The target is a DNA-binding transcriptional regulator with an XRE-family helix-turn-helix domain, from Coprobacillaceae.

Target sequence: MYNNFNLRIGQYLKNARKKNGLTQEELGKMIGKSKAWYVDIERGKNNLYFSDAKSLCEALNIDINELAKYAGGNDFHPKK

Starting nanobody, numbered sequentially along the chain: QVQLQESGGGLVQAGGSLRLSCAASGRTDSIIRNGWFRQAPGKEREFVAAVTVDTGKTYNADSVKGRFTISRDNAKNTVSLQMNSLKPEDTAVYYCAAIVRPRGSSEYIRYWGQGTQVTVSS

The predicted pose of the binder on its target:
């Protein structure tokens, strides 16, 4: 289901993935998921289980707390 | 300014084993993750395995899970891929990768080795 929280999660992950030089397929496979599953996460189509969020943040070397803050709209400067 | 050099590729019969090594040089203290990728003729490069330097946590693609093991020697700045139970489908050029966070930067940089050929005959 689309909502602003899921859309923000997808954007944050997309930016982190690109900075890591990873394709959507590579990142999905790194955490045991399909390309299609990960594409849907980046598009904000599906809720992200906390365990999957943890796996993605570990794979991308990003802080899950910062992802959650961005998704909630608490940060005026997303590049921070 | 990380340079990566793979070694250990070659020809092996199906069911056999091979160990790949990747030596890192340059500003290696900024490496946060190492990985192995492979590219078969006519196919796109695909993820094989990765290890996070700080935690030691490893990741494997489903196609190699249980057969390949990535490991890192932090003292020597080397990454290895132990490949067991090799199949003809594993034939590819294998690339070492390093993800680096330069000191004082919030950005990550991905470096690649030149690749080493692995050929698995039936």
């Amino acid at each position: 289901m689309y909502n602003n929280f899921n859309l923000r999660i997808g954007q944050y992950l997309k930016n982190a993935r690109k900075k890591n030089g990873l394709t959507q397929e590579e990142l999905g496979k790194m955490i045991g998921k399909s390309k299609a599953w990960y594409v849907d996460i980046e598009r904000g189509k599906n809720n992200l289980y906390f365990s999957d969020a943890k796996s993605l943040c570990e794979a991308l070397n990003i802080d899950i707390n910062e992802l959650a803050k961005y998704a909630g709209g608490n940060d005026f400067h997303p590049k921070k | 300014q990380v340079q990566l050099q793979e070694s250990g590729g070659g020809l092996v019969q199906a069911g056999g084993s091979l160990r790949l090594s990747c030596a890192a040089s340059g500003r290696t203290d900024s490496i946060i993750r190492n990985g192995w990728f492979r590219q078969a003729p006519g196919k796109e490069r695909e993820f094989v395995a990765a290890v996070t330097v700080d935690t030691g946590k490893t990741y494997n693609a489903d196609s190699v899970k249980g057969r390949f093991t990535i490991s890192r020697d932090n003292a020597k700045n080397t990454v290895s891929l132990q490949m067991n139970s090799l199949k003809p489908e594993d034939t590819a050029v294998y690339y070492c990768a390093a993800i680096v966070r330069p000191r004082g930067s919030s950005e990550y940089i991905r470096y690649w080795g030149q690749g080493t050929q692995v050929t698995v005959s039936s």

All structures and binding effects described here are predicted by computation rather than measured in a laboratory.

## Mutant 1: I99N and R110Q

With I99N and R110Q, both in CDR3, the nanobody scores below the starting design. Ile99 only grazes the target's Asn20, but Arg110 forms a salt bridge with the target's Glu26 and a hydrogen bond to its Gly21 backbone. The mutant cannot be placed reliably. Losing the charge is a likely cause, though the mutations are not separated.

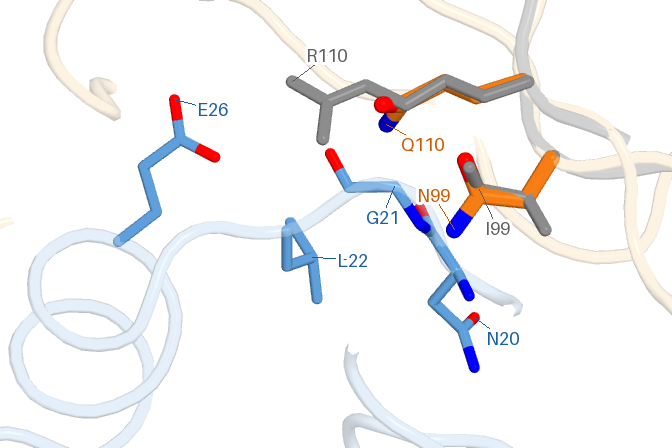
R110Q and I99N overlaid on the earlier pose near Asn20, Gly21, Leu22 and Glu26, with old side chains gray, new ones orange and target residues blue. Dashes in these pictures mark polar contacts in a single prediction; only those that persist from model to model count as bonds in the text.

## Mutant 2: K57D

K57D, in CDR2, is expected to reduce affinity. The binder's Lys57 lies against Glu58 on a target helix. Aspartate would bring a negative charge toward that carboxylate, so repulsion is plausible, but the mutant's pose is too uncertain to show it.

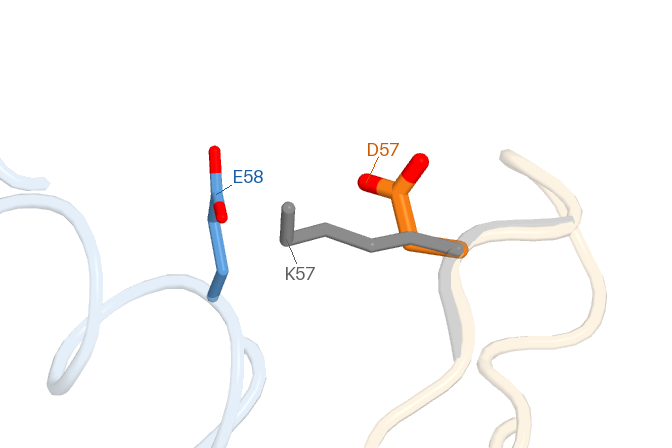
K57D overlaid on the earlier pose beside the target's Glu58.

## Mutant 3: Y108M

Y108M, in CDR3, leaves predicted affinity about the same. The tyrosine brushes the target's Lys19 and Asn20, while the flexible methionine settles against Lys19 and Gly21. The binder's Arg101 also gains a hydrogen bond to the Lys19 backbone. These contacts bring no clear benefit, and the mutation is not kept.

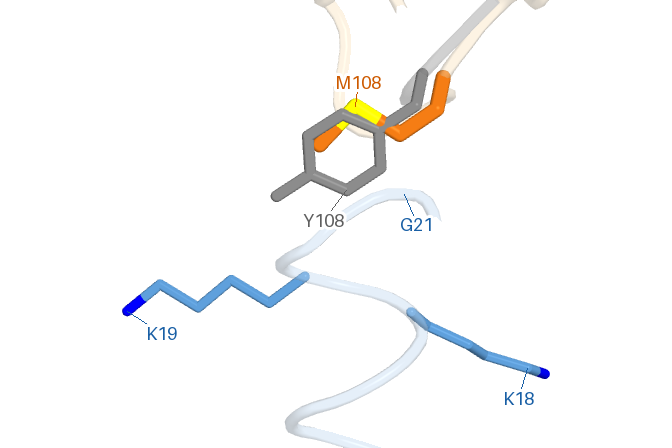
Y108M near the target's Lys18, Lys19 and Gly21, with the old binder overlaid on the new pose.

## Mutant 4: R110F

Predicted affinity falls with R110F alone. Phenylalanine keeps a large side chain in CDR3, but it can neither pair with the target's Glu26 nor donate a hydrogen bond to Gly21. No dependable pose emerges, suggesting that bulk cannot replace arginine's polar contacts.

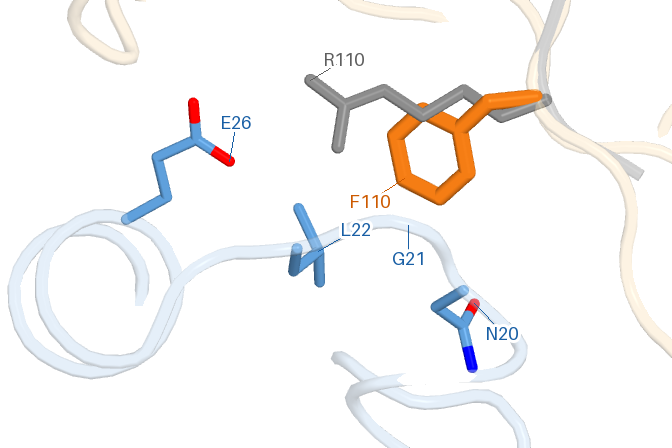
R110F overlaid on the earlier pose near the target's Asn20, Gly21, Leu22 and Glu26.

## Mutant 5: R33P

The CDR1 mutant R33P is inferior by the score. Arg33 hydrogen-bonds to the target's Asn20 and to the backbone of its Ala59, linking two helices. Proline has no donor and constrains the binder's backbone. Either could matter, as the mutant's placement is unresolved.

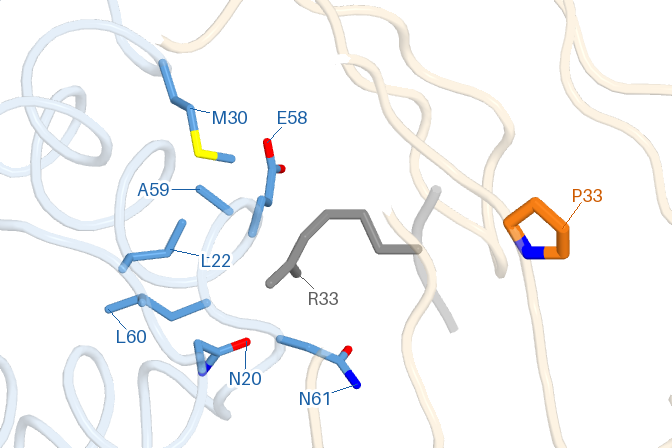
R33P overlaid on the earlier pose near the target's Asn20, Leu22, Met30 and Glu58 through Asn61.

## Mutant 6: I32N

I32N, also in CDR1, scores about level with the starting design. Ile32 has no consistent target contact, so there may be little to lose by making it polar. The mutant's pose is uncertain, however, and the isoleucine stays.

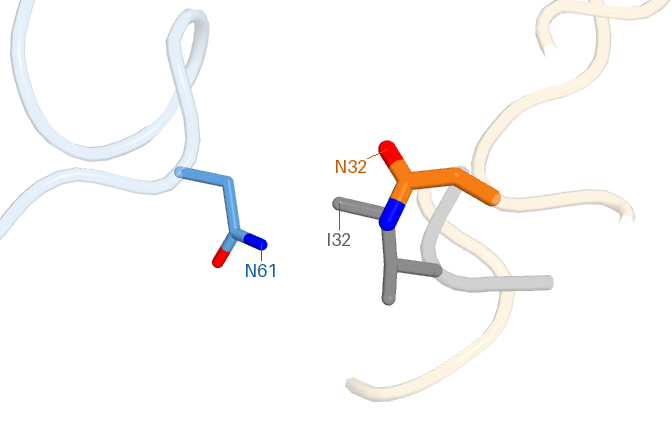
I32N beside the target's Asn61.

## Mutant 7: I32V and Y108F

Predicted affinity is lower for I32V combined with Y108F. Valine trims a CDR1 residue with no regular partner, and phenylalanine removes the hydroxyl from a ring that only skims the target's Lys19 and Asn20. Such sparse contacts do not explain the loss, and there is no trustworthy new pose to consult.

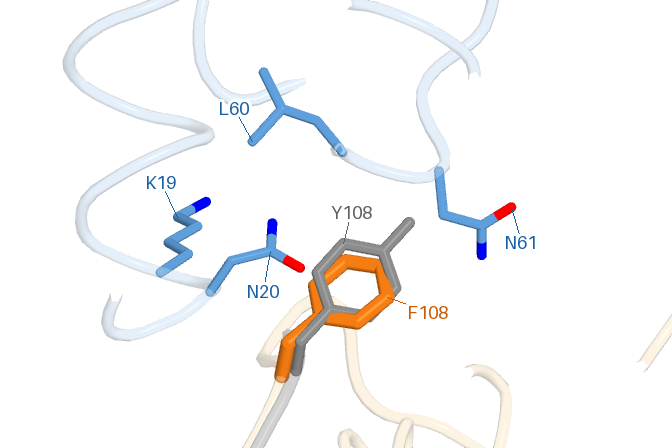
Y108F overlaid on the earlier pose near the target's Lys19, Asn20, Leu60 and Asn61.

## Mutant 8: I32V and K57L

Together, I32V and K57L score below the starting design. Leucine offers hydrocarbon where the binder's Lys57 meets the target's Glu58, but no positive charge. As with aspartate there, the pose becomes uncertain. This acidic neighbor may favor lysine, though I32V could share the blame.

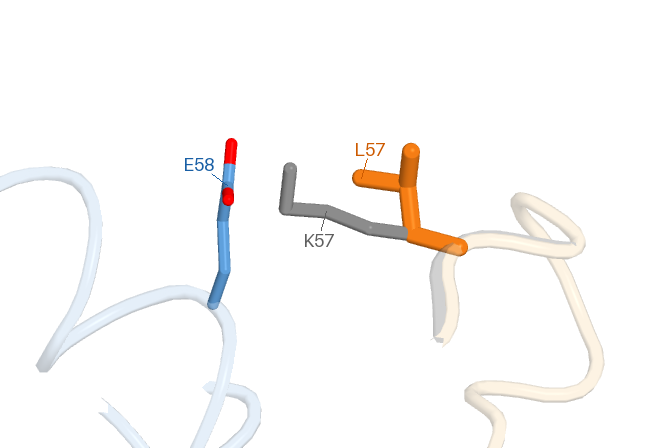
K57L overlaid on the earlier pose beside the target's Glu58.

## Mutant 9: A50T and Y108F

Pairing A50T in CDR2 with Y108F is expected to reduce affinity. The binder's Ala50 just reaches the target's Met30, and a branched, polar threonine might fit poorly beside that hydrophobic side chain. Without a reliable pose or either single mutant, the cause remains open.

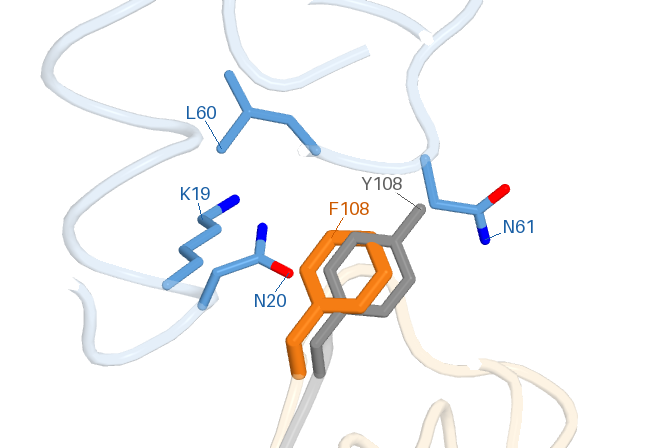
Y108F overlaid on the earlier pose near the target's Lys19, Asn20, Leu60 and Asn61.

## Mutant 10: Y108L and R110I

When CDR3 carries Y108L and R110I, predicted affinity drops, and the binding geometry is undetermined. Leucine replaces only a light contact with the target's Lys19 and Asn20, whereas isoleucine gives up the bonds to Glu26 and Gly21. Losing the arginine could be enough to account for this.

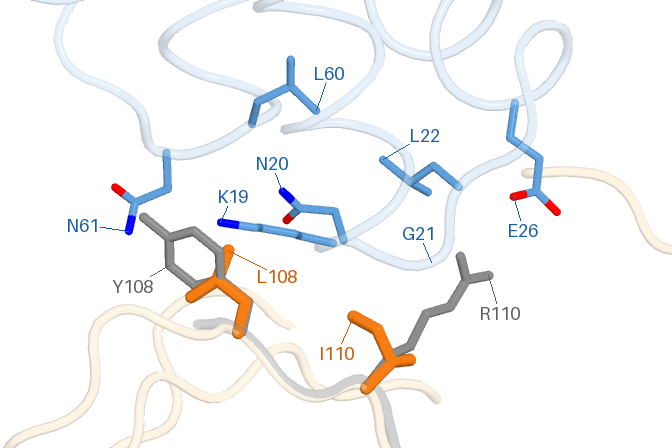
Y108L and R110I overlaid on the earlier pose near the target's Lys19 through Leu22, Glu26, Leu60 and Asn61.

## Mutant 11: R110M

R110M scores below the starting design, still the best design so far. Methionine is long and flexible like arginine but lacks the guanidinium group that engages the target's Glu26 and Gly21. The pose is again unsettled, which points to the charged tip as the useful part.

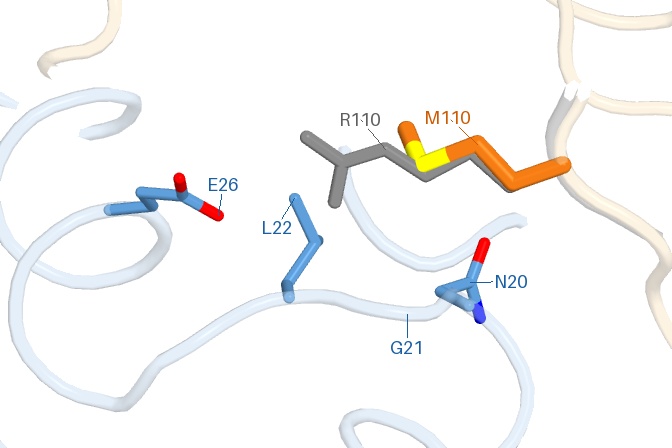
R110M overlaid on the earlier pose near the target's Asn20, Gly21, Leu22 and Glu26.

## Mutant 12: I99V and R110Y

The combination of I99V and R110Y is inferior by the score. Valine shortens a residue in marginal contact with the target's Asn20. Tyrosine can donate a hydrogen bond but cannot form a salt bridge with Glu26. The mutant finds no convincing pose, like the others lacking Arg110, so valine need not be at fault.

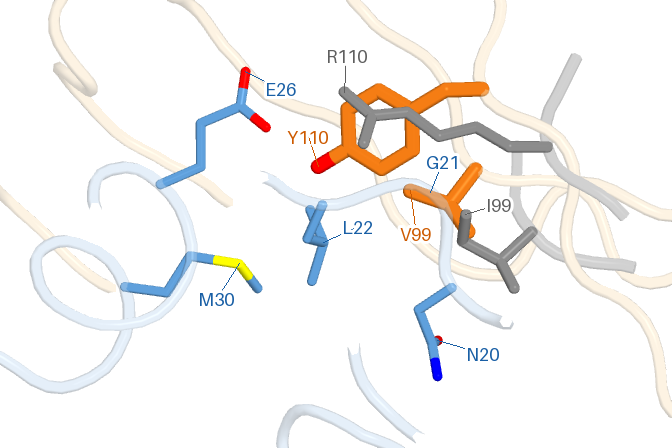
R110Y and I99V near the target's Asn20, Gly21, Leu22, Glu26 and Met30.

## Mutant 13: R33H

Predicted affinity rises with R33H, which becomes the best design so far. Histidine keeps a hydrogen bond to the target's Asn20 and rests its ring against Asn20 and Leu22. Arginine's bond to the Ala59 backbone goes, as does the contact between the binder's Lys57 and the target's Glu58. A compact polar ring apparently suits the end of this helix, adding packing while retaining the hydrogen bonding that proline cannot supply.

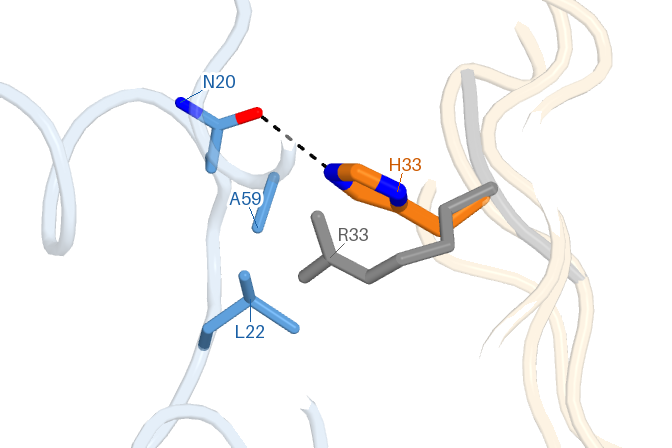
R33H near the target's Asn20, Leu22 and Ala59, with the old binder overlaid on the new pose.

## Mutant 14: D54N and R110N

Adding D54N and R110N to the His33 design makes predicted affinity fall sharply. Asp54 in CDR2 has only a glancing contact with the target's Asn61. At position 110, asparagine is neutral and probably too short to bridge Gly21 and Glu26. That is the likelier culprit, but the pose is unreliable and D54N may contribute.

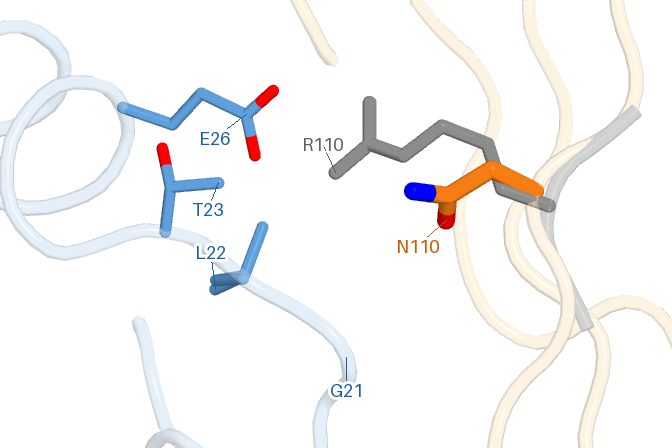
R110N overlaid on the earlier pose near the target's Gly21, Leu22, Thr23 and Glu26.

## Mutant 15: A50Y

A50Y scores below the best design so far. It puts a large ring where the binder's alanine lightly meets the target's Met30. The complex cannot be modelled with confidence, but crowding is a reasonable guess, and would also fit the earlier threonine mutant.

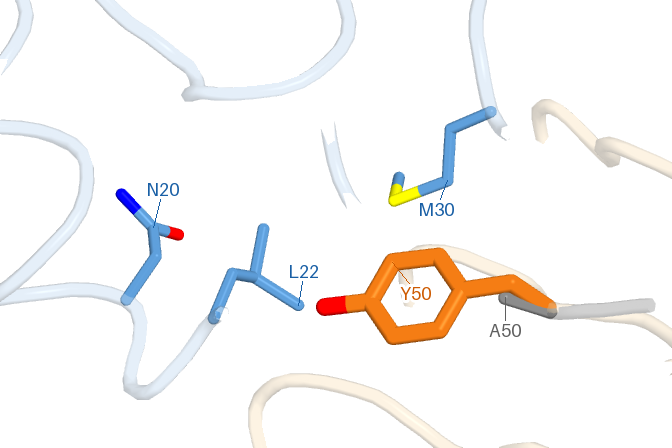
A50Y near the target's Asn20, Leu22 and Met30.

## Mutant 16: Y59G and I99V

Y59G in CDR2 and I99V in CDR3 are together expected to enhance affinity, and both are carried forward. In the His33 design, the binder's Tyr59 lies against the target's Met30 and Ala59 and hydrogen-bonds to the Ala59 backbone, while Ile99 presses on Gly21 and Leu22. Afterwards, glycine hardly reaches Met30, and valine only brushes Asn20 and Gly21.

The new contacts appear elsewhere in CDR2. Thr52 meets the target's Ala59, while Thr55 hydrogen-bonds to the target's Glu58 backbone and leans on Asn61. Removing bulk may let the loop seat more closely, although neither mutation can be credited alone.

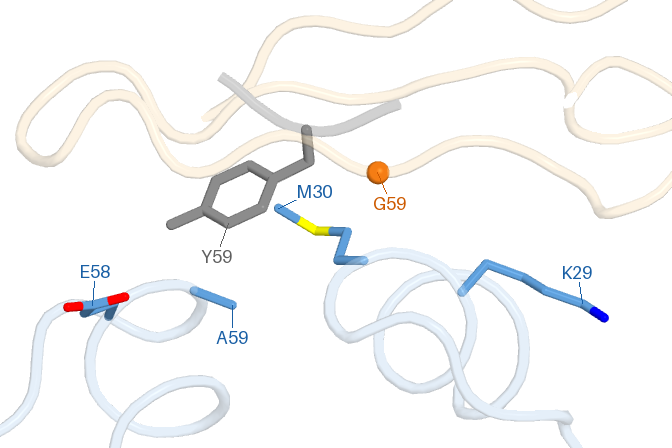
Y59G near the target's Lys29, Met30, Glu58 and Ala59.

## Mutant 17: Y108T

With Y108T, predicted affinity is much higher, and this mutant takes over as the best design so far. The tyrosine by now rests on the target's Gly21, whereas threonine fits against both Asn20 and Gly21. A short side chain may nestle more easily where the helix turns into a loop. Methionine, phenylalanine and leucine are all larger, but they were tried in the starting design, the last two with other mutations, so the comparison is loose.

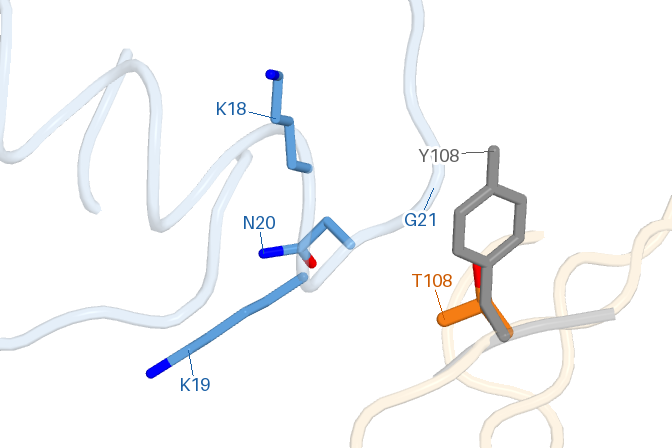
Y108T near the target's Lys18, Lys19, Asn20 and Gly21.

## Mutant 18: T55I and T58L

The CDR2 pair T55I and T58L scores far below the best design so far. The binder's Thr55 hydrogen-bonds to the target's Glu58 backbone and contacts Glu58 and Asn61; isoleucine, with no hydroxyl, keeps only the Asn61 contact. The binder's residue 58 grazes the target's Met30 as either threonine or leucine.

Nearby, the binder's Ala50 loses its packing with Met30, and Thr52 loses both its hydrogen bond and its packing with the target's Ala59. A new salt bridge from Lys57 to Glu58 does not compensate. The missing Thr55 hydroxyl plausibly unseats the loop, though T58L may play a part. Neither is kept.

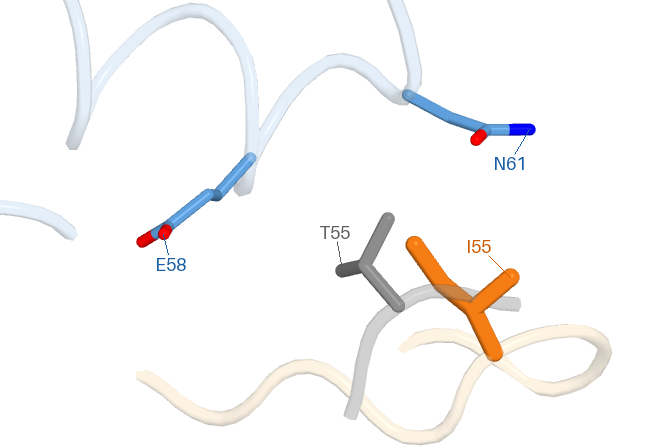
T55I beside the target's Glu58 and Asn61.

## The final design and what the target favors

The best design overall is mutant 17, carrying R33H, Y59G, I99V and Y108T. It scores far above the start, and its interface is predicted with confidence.

Final sequence: QVQLQESGGGLVQAGGSLRLSCAASGRTDSIIHNGWFRQAPGKEREFVAAVTVDTGKTGNADSVKGRFTISRDNAKNTVSLQMNSLKPEDTAVYYCAAVVRPRGSSETIRYWGQGTQVTVSS

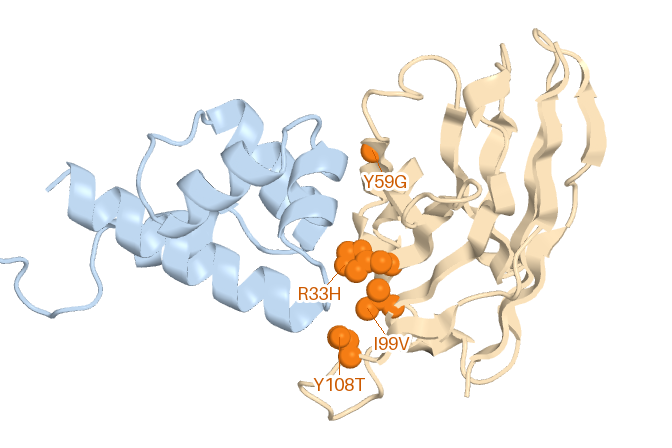
The final complex, with the target pale blue, the binder pale orange and side chains that differ from the start as orange spheres.

Around the target's Lys19 to Glu26, the predictions favor arginine at binder position 110, pairing with Glu26 and bonding to the Gly21 backbone. Every mutant lacking it scores lower. They also favor compact polar side chains nearby: histidine at 33 against Asn20 and Leu22, and threonine at 108 against Asn20 and Gly21. The binder's Ile32 adds packing with Asn20, and Arg101 bonds to the Lys19 backbone.

Along the target's helix bearing Glu26, Lys29 and Met30, the framework residues Phe37 and Phe47 provide packing, though neither is varied here. Beside Met30, a small alanine is preferred at binder position 50.

From the target's Ser55 to Asn61, the modelled interface relies on short polar groups in CDR2. Thr52 and Thr55 bond to the backbone of Ala59 and Glu58 respectively, and Asp54 bonds to Asn61, while Lys57 lies along Ser55, Glu58 and Ala59. Glycine at binder position 59 and valine at 99 are favored as a pair, perhaps because they leave room for this fit.

The predictions argue against a neutral residue at binder position 110, proline at 33, an acid at 57, bulk at 50, and making 55 and 58 hydrophobic together.